# Changing an antibody Fv against a Bacillus transporter

The target, a Bacillus transporter or possibly one domain of it: MNNQFCSCQSDDAPNLLPPSNPPNVPSTFANPITTGQMKSWMCNCLGRWGYLRLYIPGTFGRNLWFFPTEVRRYDVSGYTWQDGHRFKVTYQYKQISNFMCFA

The starting antibody Fv: VH: EVQLVESGGGLVQPGRSLRLSCAASGFTFRNEFMHWVRQAPGKGLEWVSGILTDSSNRGYADSVKGRFTISRDNAKNSLYLQMNSLRAEDTALYYCAKDLDDPDLIVHVLSVWGQGTMVTVSS VL: DIQMTQSPSSVSASVGDRVTITCRATQGIGPFLAWYQQKPGKAPKLLIYAASTLQSGVPSRFSGSGSGTDFTLTISSLQPEDFATYYCQQFHISSNTFGGGTKVEIK

The site combines the target's loop residues Asn31–Thr34 and Tyr55–Phe60 with Gln92 and the helical Tyr93–Gln95. The heavy chain initially meets Tyr55, Pro57 and Lys94, while the light chain reaches Asn31, Pro32 and Phe60. Numbering is sequential along each chain.

All structures and binding outcomes here come from prediction, not measurement. Each mutant is built from and compared with the current lead, initially the starting design.

## Heavy G50N/D104N and light I93S

How do three polar replacements fare? The calculation strongly disfavors them. Heavy Gly50 (CDR-H2) originally grazes the target's Pro57, heavy Asp104 (CDR-H3) its Thr34 and Thr35, and light Ile93 (CDR-L3) a patch including Phe60. The mutant has no reliable pose, and these faint contacts do not explain why.

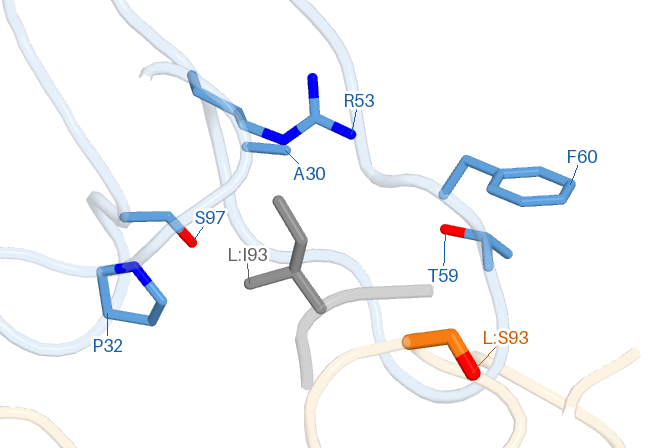
Light I93S overlaid on the earlier pose near target Ala30, Thr59 and Phe60, with the old side chain gray, the new orange and target residues blue. These views use one predicted model apiece and draw its polar contacts as dashes; some don't hold up in repeat predictions, and the text doesn't count them.

## Heavy F33L/L52Y/T53I

What happens when CDR-H1 and CDR-H2 change together? Predicted binding is much weaker. In the current lead, heavy Phe33 rests against the target's Tyr55, Lys94 and Gln95, Leu52 against Tyr55 and Pro57, and Thr53 just reaches Gln92. No dependable pose remains. Reshaping both partners of Tyr55 may spoil the fit, though no change is isolated.

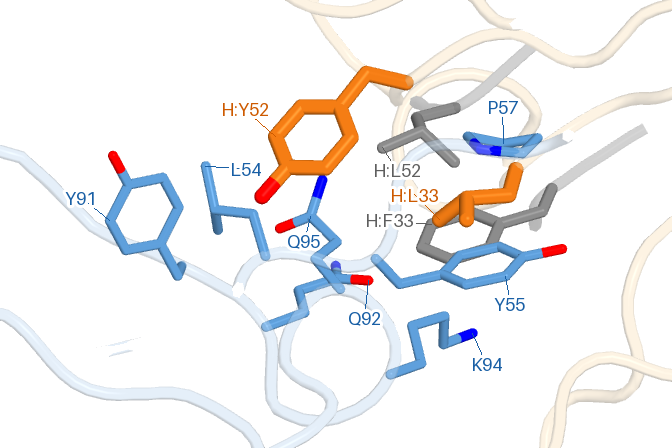
Heavy F33L and L52Y beside target Tyr55, Pro57, Lys94 and Gln95.

## Heavy N31Q/H108W and light F32V

What about enlarging two residues and shrinking another? This mutant is heavily disfavored by the calculation. Heavy Asn31 originally makes a backbone hydrogen bond to the target's Lys94, heavy His108 lies against Tyr55, and light Phe32 covers Asn31 and Pro32. The mutant cannot be placed confidently. Tryptophan might crowd the interface, or valine leave a gap.

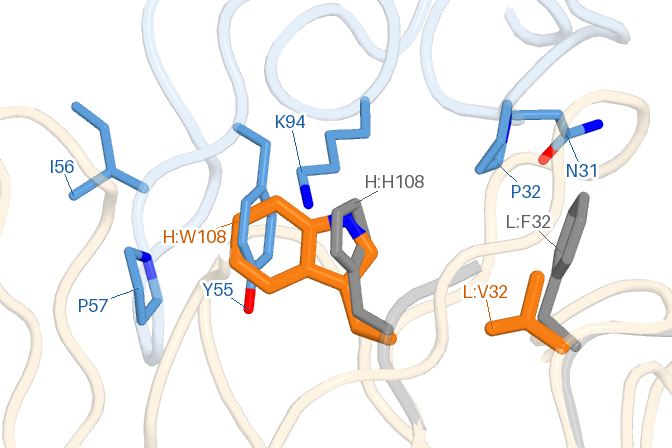
Heavy H108W and light F32V overlaid on the earlier pose near target Asn31, Pro32 and Tyr55.

## Heavy H108M

Can methionine replace this CDR-H3 histidine? The mutant is predicted to bind far more weakly. Heavy His108 sits against the target's Tyr55, whereas methionine yields no trustworthy pose. Together with the tryptophan mutant, this suggests a need for histidine's compact, polar ring.

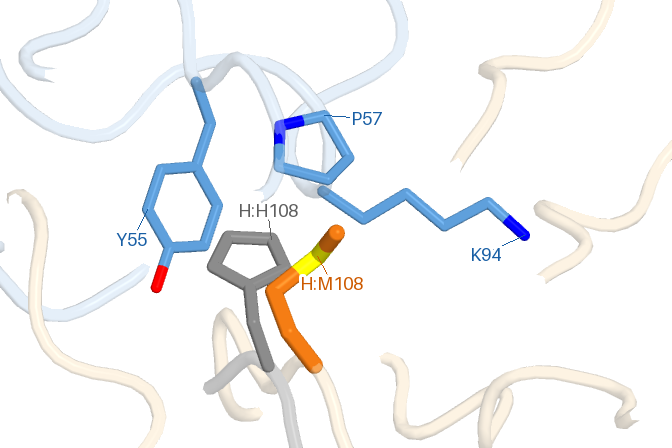
Heavy H108M with target Tyr55, Pro57 and Lys94.

## Heavy N57L/D99E and light F91Y

What do a leucine, a longer acid and an added hydroxyl do? The calculation favors this mutant, which becomes the current lead. Heavy Asp99 only brushes the target's Tyr55, but Glu99 hydrogen-bonds to it, plausibly thanks to its extra methylene. Heavy position 57 trades a faint contact with Leu54 for faint ones with Arg62 and Gln95. Light position 91 has no lasting target contact either way.

The unchanged heavy Asp101 also gains a salt bridge to the target's Lys94. The new polar bonds could explain the gain, but no single change can be credited.

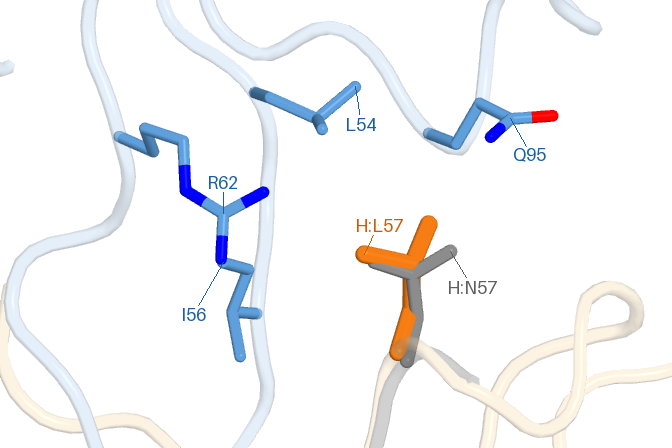
Heavy N57L among target Leu54, Ile56, Arg62 and Gln95.

## Heavy G50L

How does leucine alone do at position 50? Predicted binding weakens sharply. Glycine skims the target's Pro57; leucine skims Ile56 too, and the pose moves. Heavy Phe33 leaves Tyr55, heavy Glu32 loses its salt bridge to Lys94, and heavy Asn31 switches its backbone bond from Lys94 to Gln92. New packing against Ile56 evidently does not compensate. There seems to be little room for a side chain, consistent with the earlier asparagine mutant.

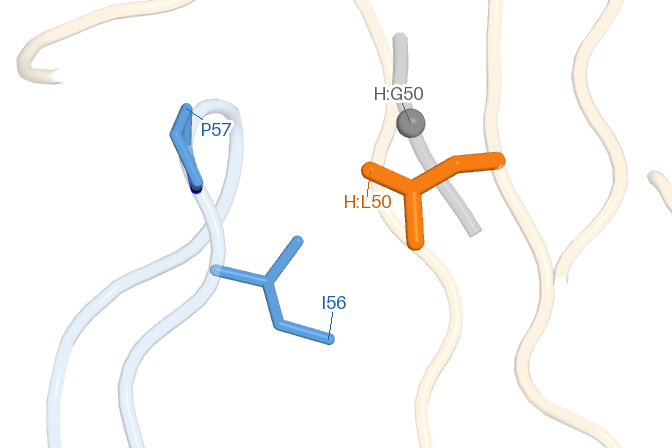
Heavy G50L next to target Ile56 and Pro57.

## Heavy F33Y

What difference does one hydroxyl make? The calculation disfavors it by a wide margin. Like phenylalanine, heavy Tyr33 lies against the target's Tyr55 and Lys94, but the Gln95 contact disappears. The hydroxyl may be hard to accommodate in a closely fitted space.

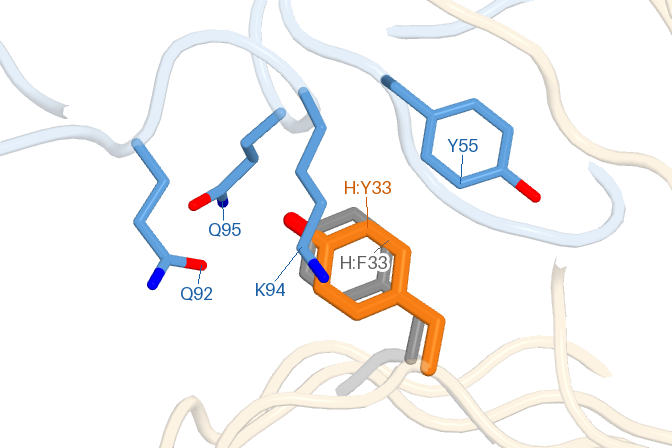
Heavy F33Y with target Tyr55, Gln92, Lys94 and Gln95.

## Heavy G59L

And leucine at this CDR-H2 position? Much weaker binding is predicted. Heavy Gly59 lightly touches the target's Pro57, and the mutant has no convincing pose. Added bulk may obstruct the target loop, or the binder's backbone may need glycine's flexibility.

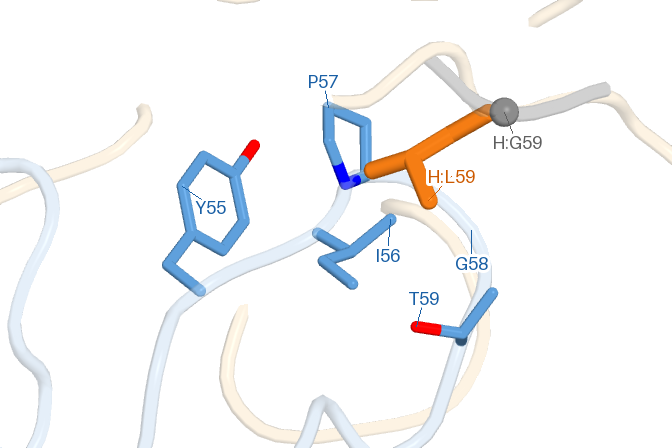
Heavy G59L overlaid on the earlier pose beside target Ile56, Pro57 and Gly58.

## Heavy E99L/D104K and light F32L

What follows from replacing two acids and a ring? The mutant is strongly disfavored by the calculation. In the current lead, heavy Glu99 hydrogen-bonds to the target's Tyr55, heavy Asp104 makes backbone bonds with Thr35, and light Phe32 covers Asn31 and Pro32. No reliable pose survives. Leucine cannot supply glutamate's hydrogen bond, but the charge reversal or lost ring could also be responsible.

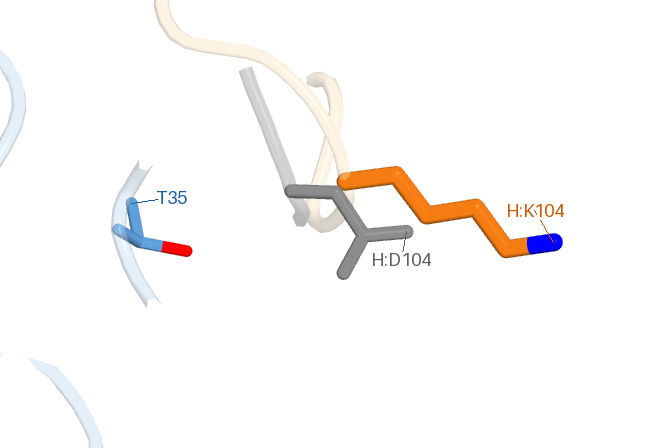
Heavy D104K overlaid on the earlier pose near target Thr35.

## Light G30Y

How does tyrosine fare in place of this CDR-L1 glycine? The mutant is predicted to bind more tightly and becomes the current lead. Neither residue keeps a persistent contact with the target, so contacts do not explain the gain. Tyrosine might steady the loop carrying light Phe32, but that is conjecture.

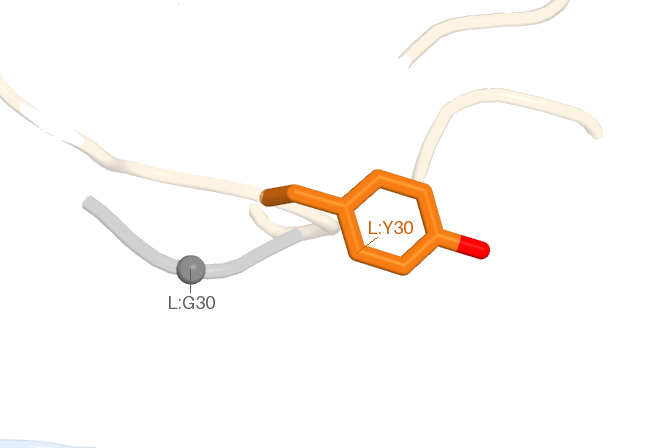
Light G30Y, with no target residue close enough to draw.

## Heavy F33D

Would an acid suit position 33? The calculation weighs heavily against it. Heavy Phe33's packing against the target's Tyr55, Lys94 and Gln95 gives way to an uncertain pose. Aspartate could in principle pair with lysine, but the ring's broad nonpolar surface appears to matter more.

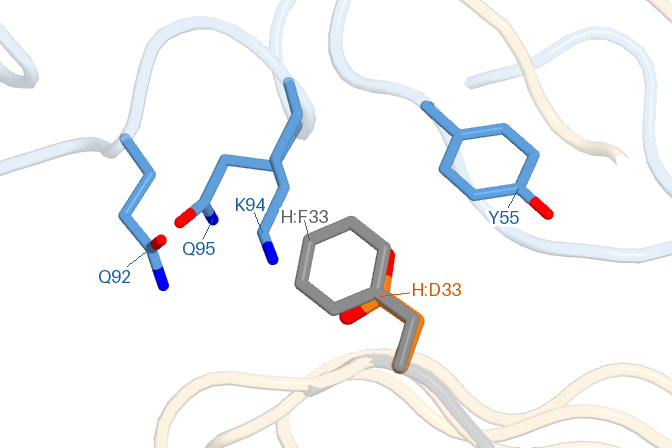
Heavy F33D overlaid on the earlier pose near target Tyr55, Lys94 and Gln95.

## Heavy D101R

What does reversing this CDR-H3 charge do? Predicted binding falls steeply. Heavy Asp101 forms a salt bridge with the target's Lys94, whereas arginine hydrogen-bonds to Gln92. Lys94 loses heavy Asn31 and Glu32 as well, engaging heavy Glu99, Leu100 and His108 instead. The backbone-to-backbone bond between heavy Asp104 and the target's Thr35 also goes. A positive charge near the lysine probably upsets the surrounding network.

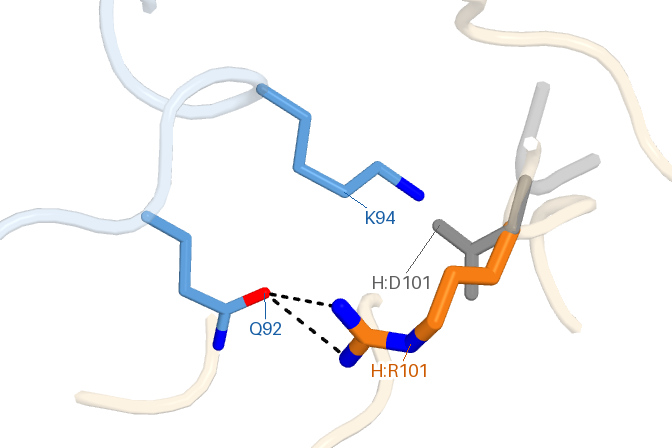
Heavy D101R with target Gln92 and Lys94.

## Heavy F33I

Can a branched hydrophobic residue stand in for the ring? This mutant is predicted to bind more weakly. Heavy Ile33 keeps contact with the target's Lys94 but loses Tyr55 and Gln95. Its nonpolar character may limit the damage, yet it seems unable to span all three.

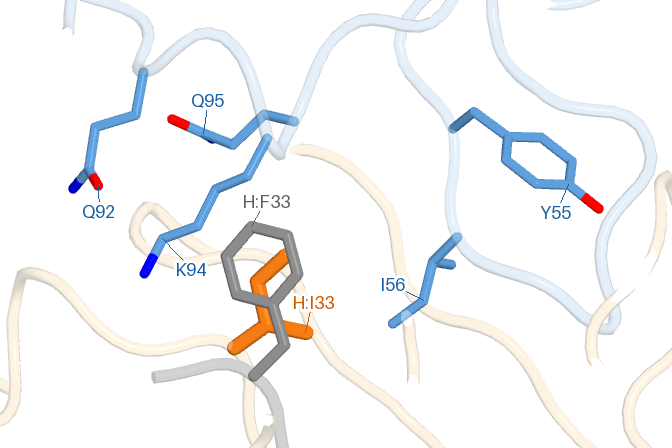
Heavy F33I among target Tyr55, Lys94 and Gln95.

## Heavy L52R/I106M and light S94Y

How do longer side chains in three loops fare? The calculation disfavors them markedly. In the current lead, heavy Leu52 nestles against the target's Tyr55 and Pro57, heavy Ile106 against Pro32 and Lys94, and light Ser94 grazes Gly58–Phe60. The mutant's pose is unresolved. Arginine may suit the ring-lined patch poorly, although the three effects cannot be separated.

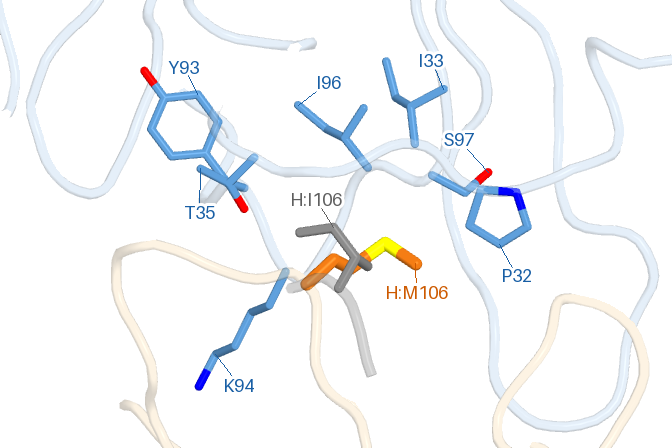
Heavy I106M near target Pro32, Tyr93 and Lys94.

## Heavy F33R

What about arginine at position 33? Binding is predicted to be far weaker. No credible pose replaces heavy Phe33's contacts with the target's Tyr55, Lys94 and Gln95. Arginine lacks phenylalanine's shape and may also repel Lys94.

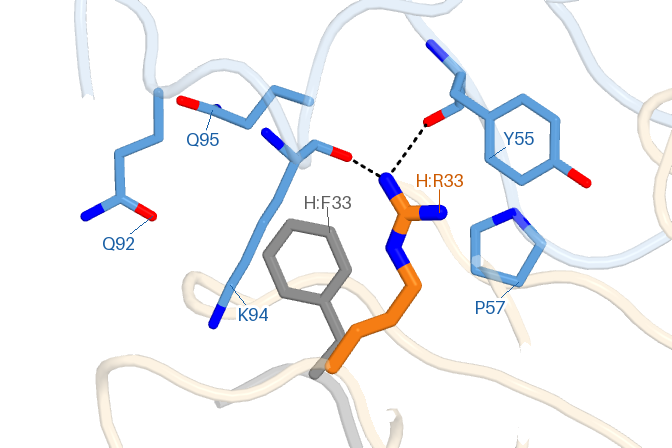
Heavy F33R with target Tyr55, Lys94 and Gln95.

## What the target wants from a binder

The best design overall carries heavy N57L/D99E and light F91Y/G30Y: VH: EVQLVESGGGLVQPGRSLRLSCAASGFTFRNEFMHWVRQAPGKGLEWVSGILTDSSLRGYADSVKGRFTISRDNAKNSLYLQMNSLRAEDTALYYCAKELDDPDLIVHVLSVWGQGTMVTVSS VL: DIQMTQSPSSVSASVGDRVTITCRATQGIYPFLAWYQQKPGKAPKLLIYAASTLQSGVPSRFSGSGSGTDFTLTISSLQPEDFATYYCQQYHISSNTFGGGTKVEIK

It is predicted to bind much more tightly than the starting design, with moderate confidence in the modelled interface.

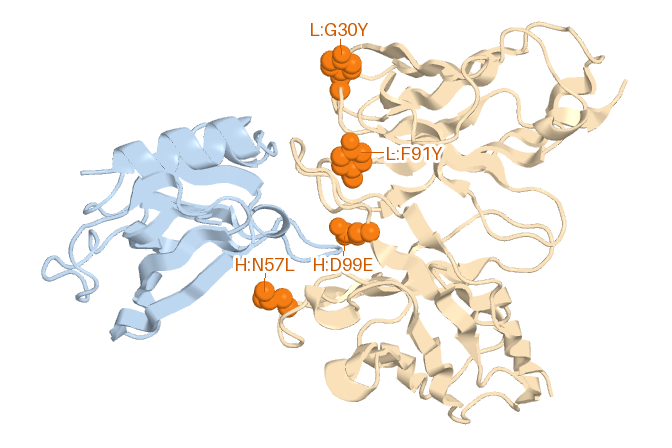
The final complex, with the target pale blue, the binder pale orange and side chains that differ from the start as orange spheres.

The predictions favor an interface centered on the target's Tyr55 and Lys94. Heavy Phe33 touches both and outperforms every replacement tried. Tyr55 also takes packing from heavy Leu52 and His108 and a hydrogen bond from heavy Glu99. Lys94 suits acidic partners, heavy Glu32 and Asp101, supported by a backbone bond from heavy Asn31 and packing from heavy Ile106.

Around this core, heavy His35, Trp47 and Leu52 surround the target's Pro57, heavy Leu57 meets Ile56, and heavy Pro103 and Asp104 make backbone bonds to Thr35. Light Phe32 covers the target's Asn31 and Pro32, light His92 hydrogen-bonds to Asn31, and light Ile93 lies against Phe60. These roles rest on modelled contacts rather than single changes. Tyrosine is favored at light position 30 despite making no steady contact.

The predictions argue against bulk at heavy Gly50 and Gly59, positive charge near the target's Lys94, and replacing heavy Phe33 or His108.